The binder covered a largely hydrophobic surface of a DUF4440 domain-containing protein from Pseudomonadota, formed mainly by strands and bordered by loops and helices. The effect of each change was inferred from predictions, and all structures and outcomes were computed rather than measured.

Target sequence: MKDEDITAYIRELSQRKFRWKTGRNVDLVEDLFDDAMEFIHITGHESSKAEWIAEMRSGRFIYERITPKCEPTVKQVGNTAILDGRALFDVNMRGVRATFDIGYTEVYELKDGKWKLVSLKTHPY

Starting binder sequence: QENVDDLIRVLRKLIRILGDDDRELAEAAMRVIRAVRDDKDPERRRKILRQMIFIVMERLGLDPF

A model of the two together, with the target as the first chain:
């Protein structure tokens, strides 16, 4: 697969992840996440894959809409792809609706012929 | 870009949810709301409010993104 094709694939995969989050397709998000995935919150707190998936299944935090603000950049080196993007996140937190302008960095690794998300970090803009 | 008044509204609602679970954090968050009302810099007001909102969300077990 050419580098340009991998870049396009990773962008599309990230878009699918957003659609799965807003559609509450938690099983599909779980399948994308590497078992050792690291989620680094804006406060510096780290969540495991299991903790994050449990929170999503609970319904206490809901992604209502994710609106990309730019085409994300992707840098691929070997079996690693790093995506940087920015989006407006419309969320519902135990009934409290809010909109946030959030930047994010997603790290994907190719494992057994399949791209897995291994790290996700968010920051405010 | 987030509206400052909307951020204050969101934080007040989260404080109400937090209430009995962490009174010290709830009081700290209320102090932030009062302090930012006197601040003249809209960007600083938004940043401070966002930071407190995310801290309260984390305390409530809400994964902030």

In the starting model, V10, K13, L14 and I17 of the binder's first helix lay along target R94, V96 and A98. From the third helix, I53, F54 and M57 met target I42, F61, M93 and F100, while E58 hydrogen-bonded to target T43. The binder ended in a loop whose F65 sat among target F61, F89, V91, F100, I102 and T122. Each candidate was made from the current lead, initially this starting design, and compared with it.

The first candidate, D63N, left predicted binding essentially unchanged and was not adopted. Aspartate in the binder's terminal loop had touched and hydrogen-bonded to target H41. Asparagine kept the contact and bonded through the backbone, suggesting that the negative charge was dispensable.

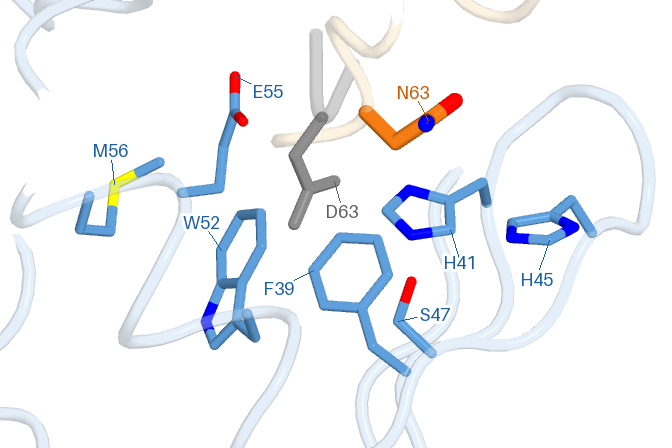
D63N is shown near target H41, H45 and E55, with the old side chain gray, the new one orange and target residues blue. Each close-up shows one of several predicted models, with close polar atoms joined by dashes; only those that persist from model to model count as bonds in the text.

L60T, at the end of the third helix, reduced predicted binding. Leucine had only grazed target R94, and threonine packed against it, but the binder shifted. E2 lost its hold on target F100 and D101, and V10 moved from target A98 to P124. A β-branched residue may have suited this helix end poorly.

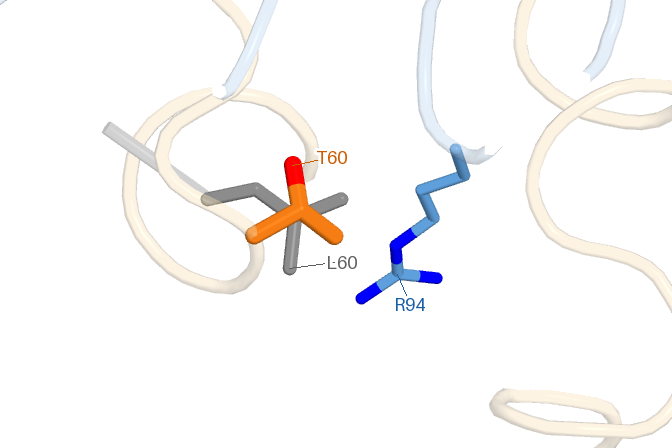
L60T is shown beside target R94.

Predicted binding was also reduced by V10S in the first helix. Valine had rested against target A98, whereas serine hydrogen-bonded to the backbone of target R97. The polar bond apparently did not make up for the lost hydrophobic fit.

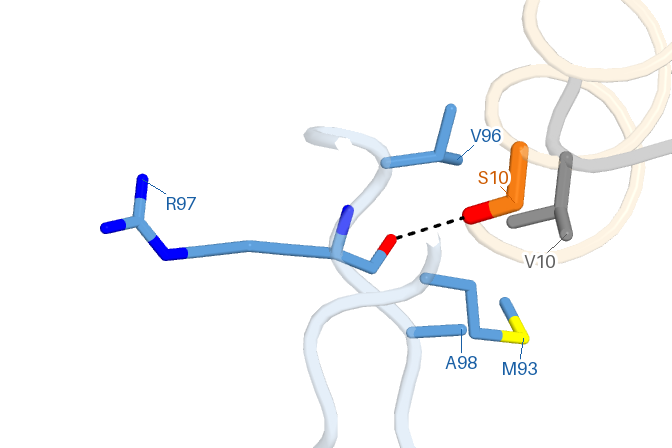
V10S is shown with target V96, R97 and A98.

P64G improved predicted binding and became the current lead. Neither residue made much contact: proline brushed target H41 and F61, and glycine brushed target F39, W52, F61 and Y63. The neighboring binder F65, however, gained a backbone hydrogen bond to target K21 while losing contact with target V91. Removing the rigid proline probably let the terminus settle more favorably.

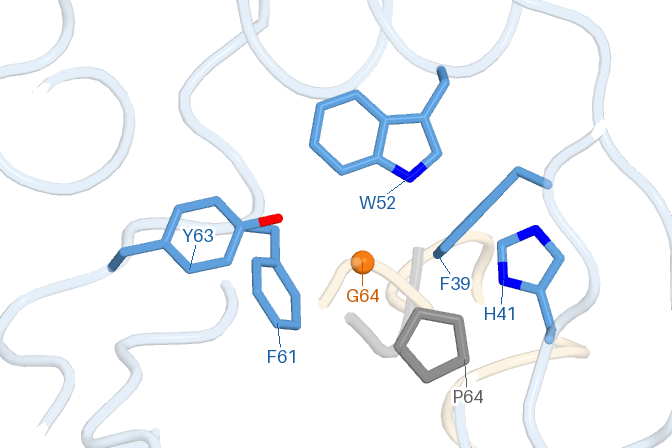
P64G is shown among target F39, H41, W52, F61 and Y63.

With E58L, made on this glycine-containing lead, predicted binding was reduced. Glutamate in the third helix had touched target T43 and H45 and hydrogen-bonded to T43. Leucine kept only the H45 contact, consistent with a polar edge that favored a hydrogen-bonding partner.

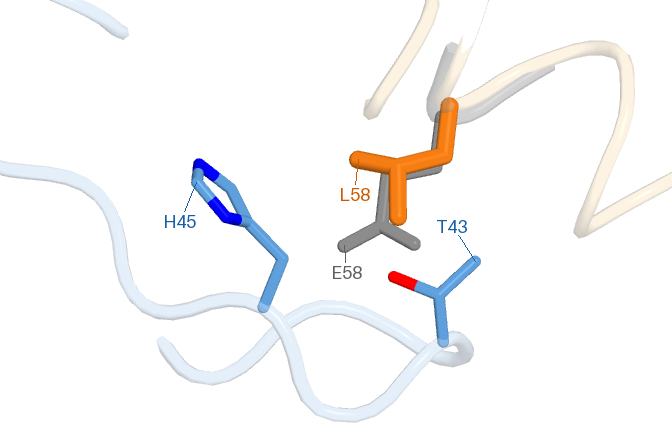
E58L is shown next to target T43 and H45.

I17K likewise reduced predicted binding. Isoleucine in the first helix had leaned on target R94, but lysine turned to target V96, possibly repelled by the arginine's positive charge. Farther away, binder E58 lost its interactions with target T43 and H45.

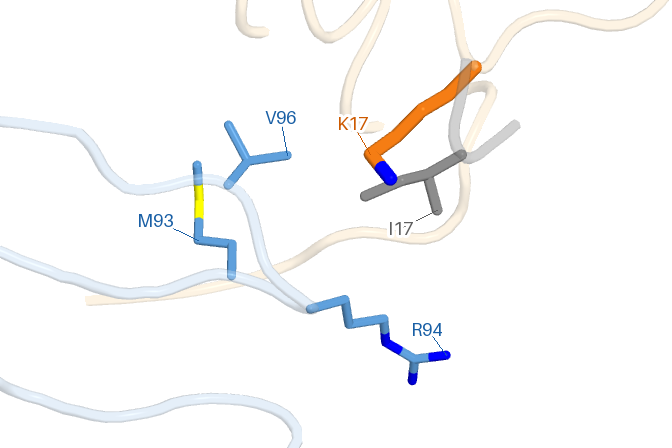
I17K is shown near target M93, R94 and V96.

F54L caused a large reduction in predicted binding. From the third helix, phenylalanine had spanned target I42, F100 and P124, of which leucine reached only I42. Hydrogen bonds from binder R50 and E58 also disappeared. Hydrophobicity alone seemed insufficient without the breadth of the ring.

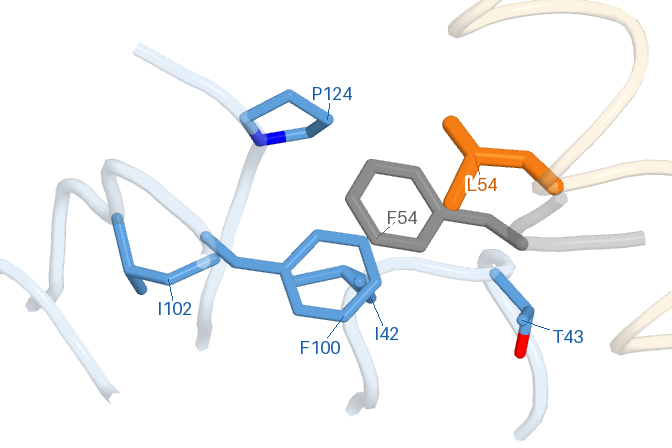
F54L is shown with target I42, F100 and P124.

The candidate carrying L14F showed reduced predicted binding. The larger side chain kept leucine's contact with target V96 and added target M93, but binder I17 lost target R94, M57 lost target F100, and E58 lost its bond to target T43. The extra bulk in the first helix may have displaced these other contacts.

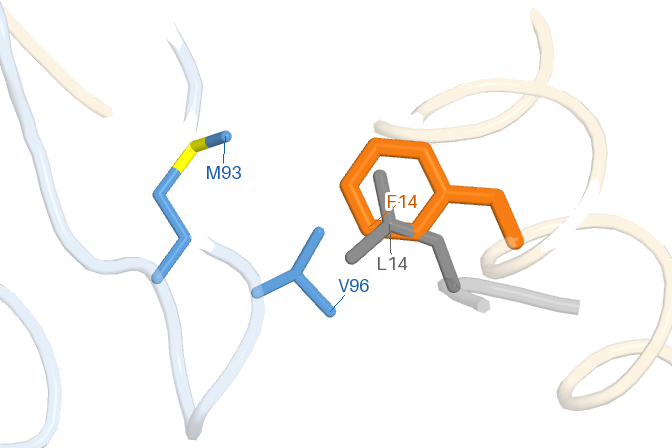
L14F is shown against target M93 and V96.

Predicted binding was about the same with D63A, and the current lead was retained. Alanine still touched target H41, while its backbone hydrogen bond switched from that residue to target E55. Binder G61 and G64 gained backbone bonds, and M57 lost target F100. The carboxylate again appeared unnecessary.

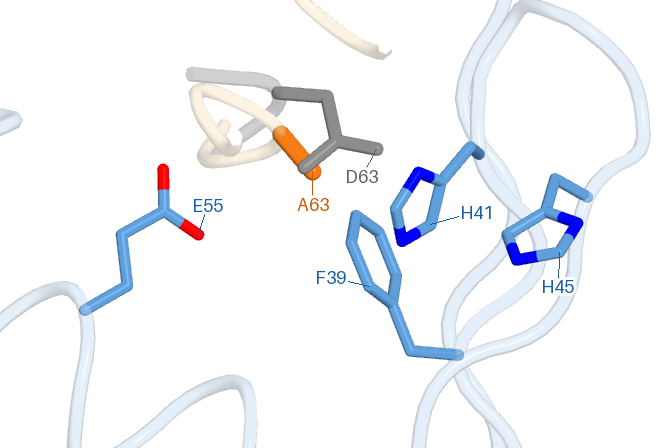
D63A is shown near target H41, H45 and E55.

L62D greatly reduced predicted binding. This loop leucine had nestled against target R60, M93 and R94. Aspartate kept R60 and bonded to the backbone of target F61, but brought its negative charge close to target E55. The binder shifted, and V10, K13 and L14 lost their contacts with target A98 and V96. Charge repulsion and lost hydrophobic packing probably both contributed.

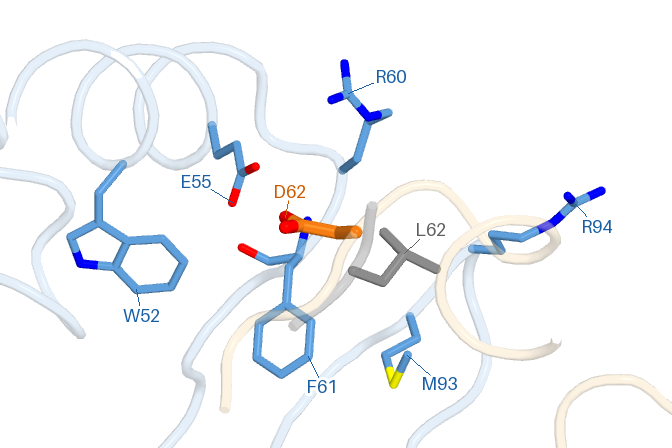
L62D is shown among target E55, R60, F61, M93 and R94.

A large reduction in predicted binding also followed F65Y. Tyrosine preserved the terminal residue's backbone bonds to target K21 and Y63 and much of its packing, but lost target I42 and T122. Its hydroxyl formed no new hydrogen bond, suggesting that this hydrophobic pocket accommodated a polar group poorly.

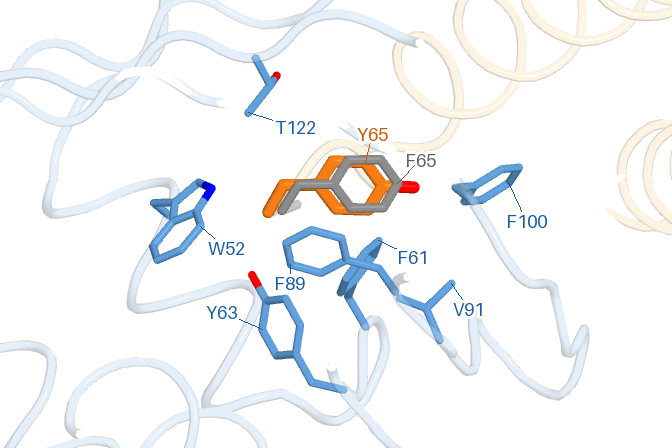
F65Y is shown among target F61, Y63, F89, F100 and T122.

G61R, at the start of the terminal loop, sharply reduced predicted binding. Glycine had scarcely met target E55, and arginine made a backbone hydrogen bond to target R60. Binder M57 lost target F100, and E58 lost its bond to target T43. These contacts did not readily explain so large an effect, but the turn out of the helix may have needed a backbone conformation that glycine adopts most easily.

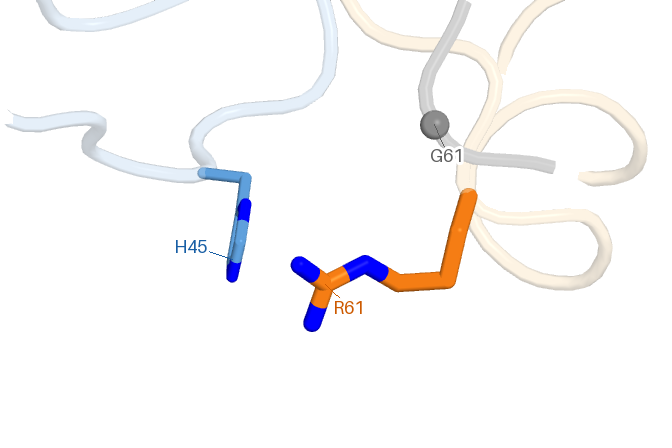
G61R is shown with target H45.

For F54V, predicted binding was greatly reduced. Valine touched target I42 and T43 but gave up the ring's contacts with target F100 and P124, and binder I17 and E58 lost contacts too. As with leucine, a smaller aliphatic side chain appeared unable to bridge this patch.

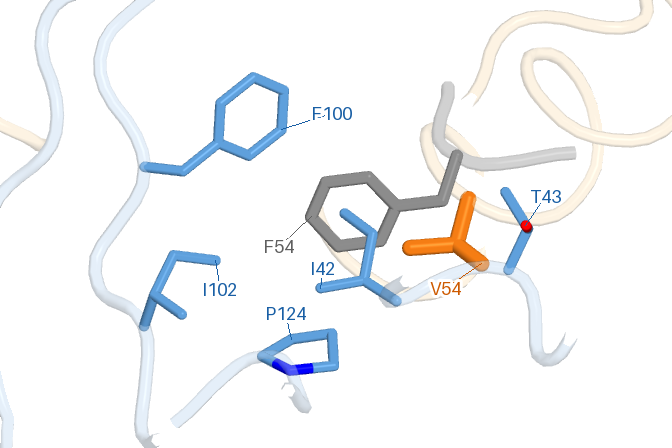
F54V is shown with target I42, T43, F100 and P124.

I17E left predicted binding roughly unchanged and was not carried forward. Glutamate packed against target R94, as isoleucine had, and added a salt bridge to it. Ion pairs at an exposed edge often yield little net gain. Together with the lysine result, this suggested that the position tolerated negative charge better than positive.

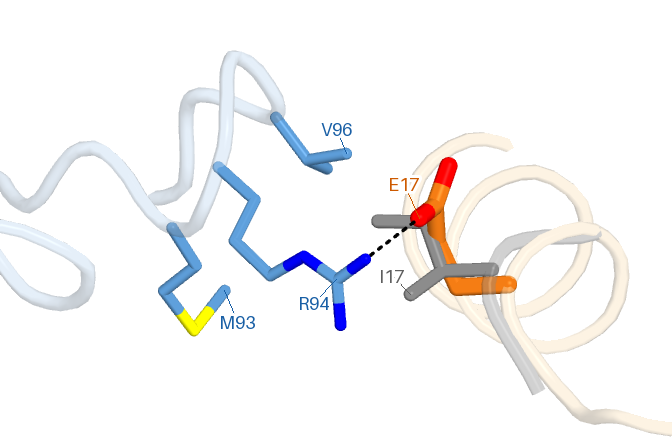
I17E is shown beside target M93, R94 and V96.

V10W strongly reduced predicted binding, and the binder could no longer be placed reliably on the target. Valine had fitted against target A98, where an indole ring was probably too large. Given the serine result, the site seemed to prefer a compact hydrophobic residue.

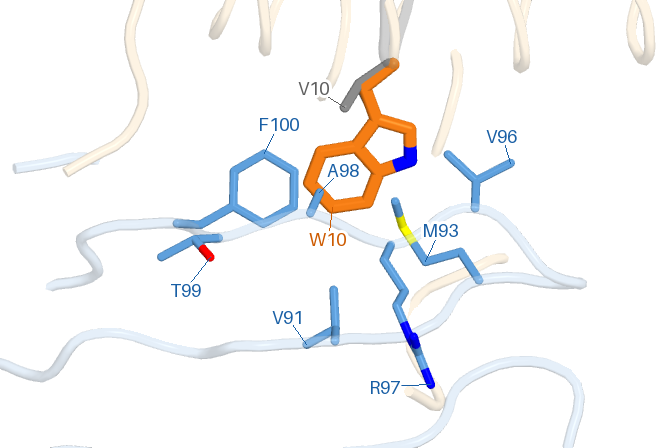
V10W is overlaid on the earlier design's pose, near target V96, R97, A98 and F100.

Predicted binding was greatly reduced by F65H, which also yielded no dependable model of the complex. Phenylalanine had contacted target I42, F61, F89, F100, I102 and T122. Histidine's contacts could not be assigned, but a smaller, polar ring plausibly suited this pocket poorly, in keeping with the tyrosine result.

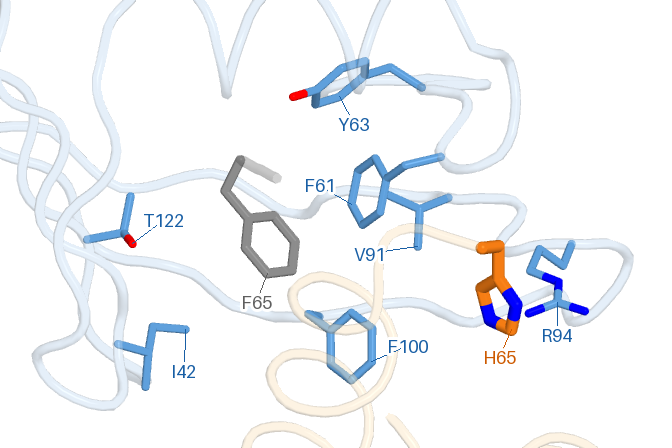
F65H is overlaid on the earlier design's pose, among target I42, F61, Y63, F100 and T122.

M57F produced a large reduction in predicted binding and left the binder's position uncertain. Methionine in the third helix had lain against target M93 and F100. Its flexible chain may have fitted a space that could not admit a rigid ring.

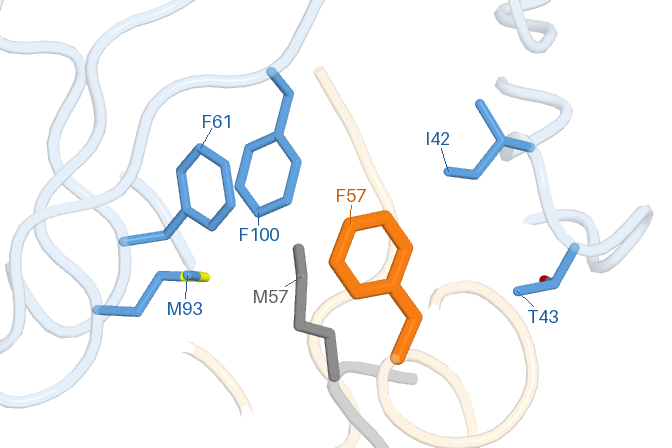
M57F is shown with target I42, F61, M93 and F100.

D63N, now made alongside G64, improved predicted binding and became the current lead. Asparagine retained aspartate's contact and backbone bond with target H41 and added a backbone bond to target E55, while binder E58 gained a hydrogen bond to target H45. Charge removal alone was an unlikely explanation, since alanine had been neutral. Because the same change had been neutral beside P64, its benefit may have depended on the more flexible loop.

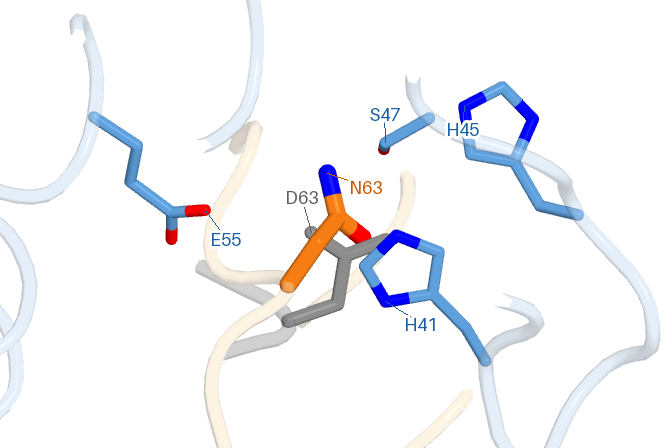
D63N is shown near target H41, H45, S47 and E55.

The best design overall thus carried D63N/P64G. Its interface was modelled with confidence, and its predicted binding was greatly improved over that of the starting design.

Final binder sequence: QENVDDLIRVLRKLIRILGDDDRELAEAAMRVIRAVRDDKDPERRRKILRQMIFIVMERLGLNGF

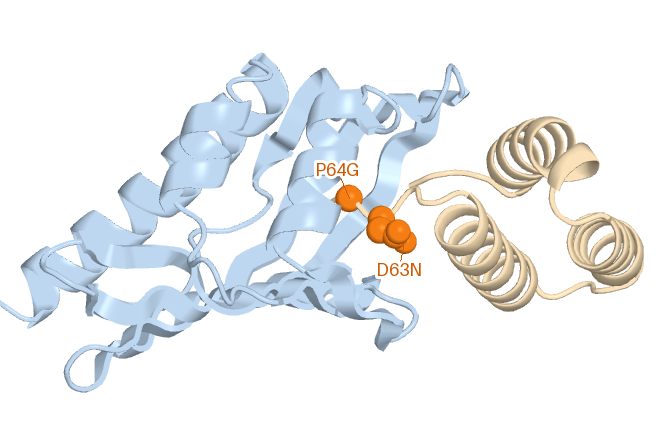
The final complex is shown with the target pale blue, the binder pale orange and the side chains that differ from the start as orange spheres.

Taken together, the predictions favored a binder with closely fitted hydrophobic side chains: phenylalanine at 65 in the pocket around target F61, F89, F100 and I102, phenylalanine at 54 across target I42, F100 and P124, flexible methionine at 57 against target M93 and F100, and leucine at 62 by target R60, M93 and R94. Along target V96 and A98, they favored the modest size of binder L14 and V10. At the edges, they favored glutamate at 58 to bond with target T43 and H45, and accepted isoleucine or glutamate at 17 beside target R94. Around the terminal loop, the preferred residues were leucine at 60, glycine at 61 and 64, and, with G64 present, asparagine at 63. The predictions disfavored polar rings at 65, smaller aliphatic residues at 54, added bulk at 10, 14 or 57, serine at 10, and like charges from position 17 near target R94 or position 62 near target E55.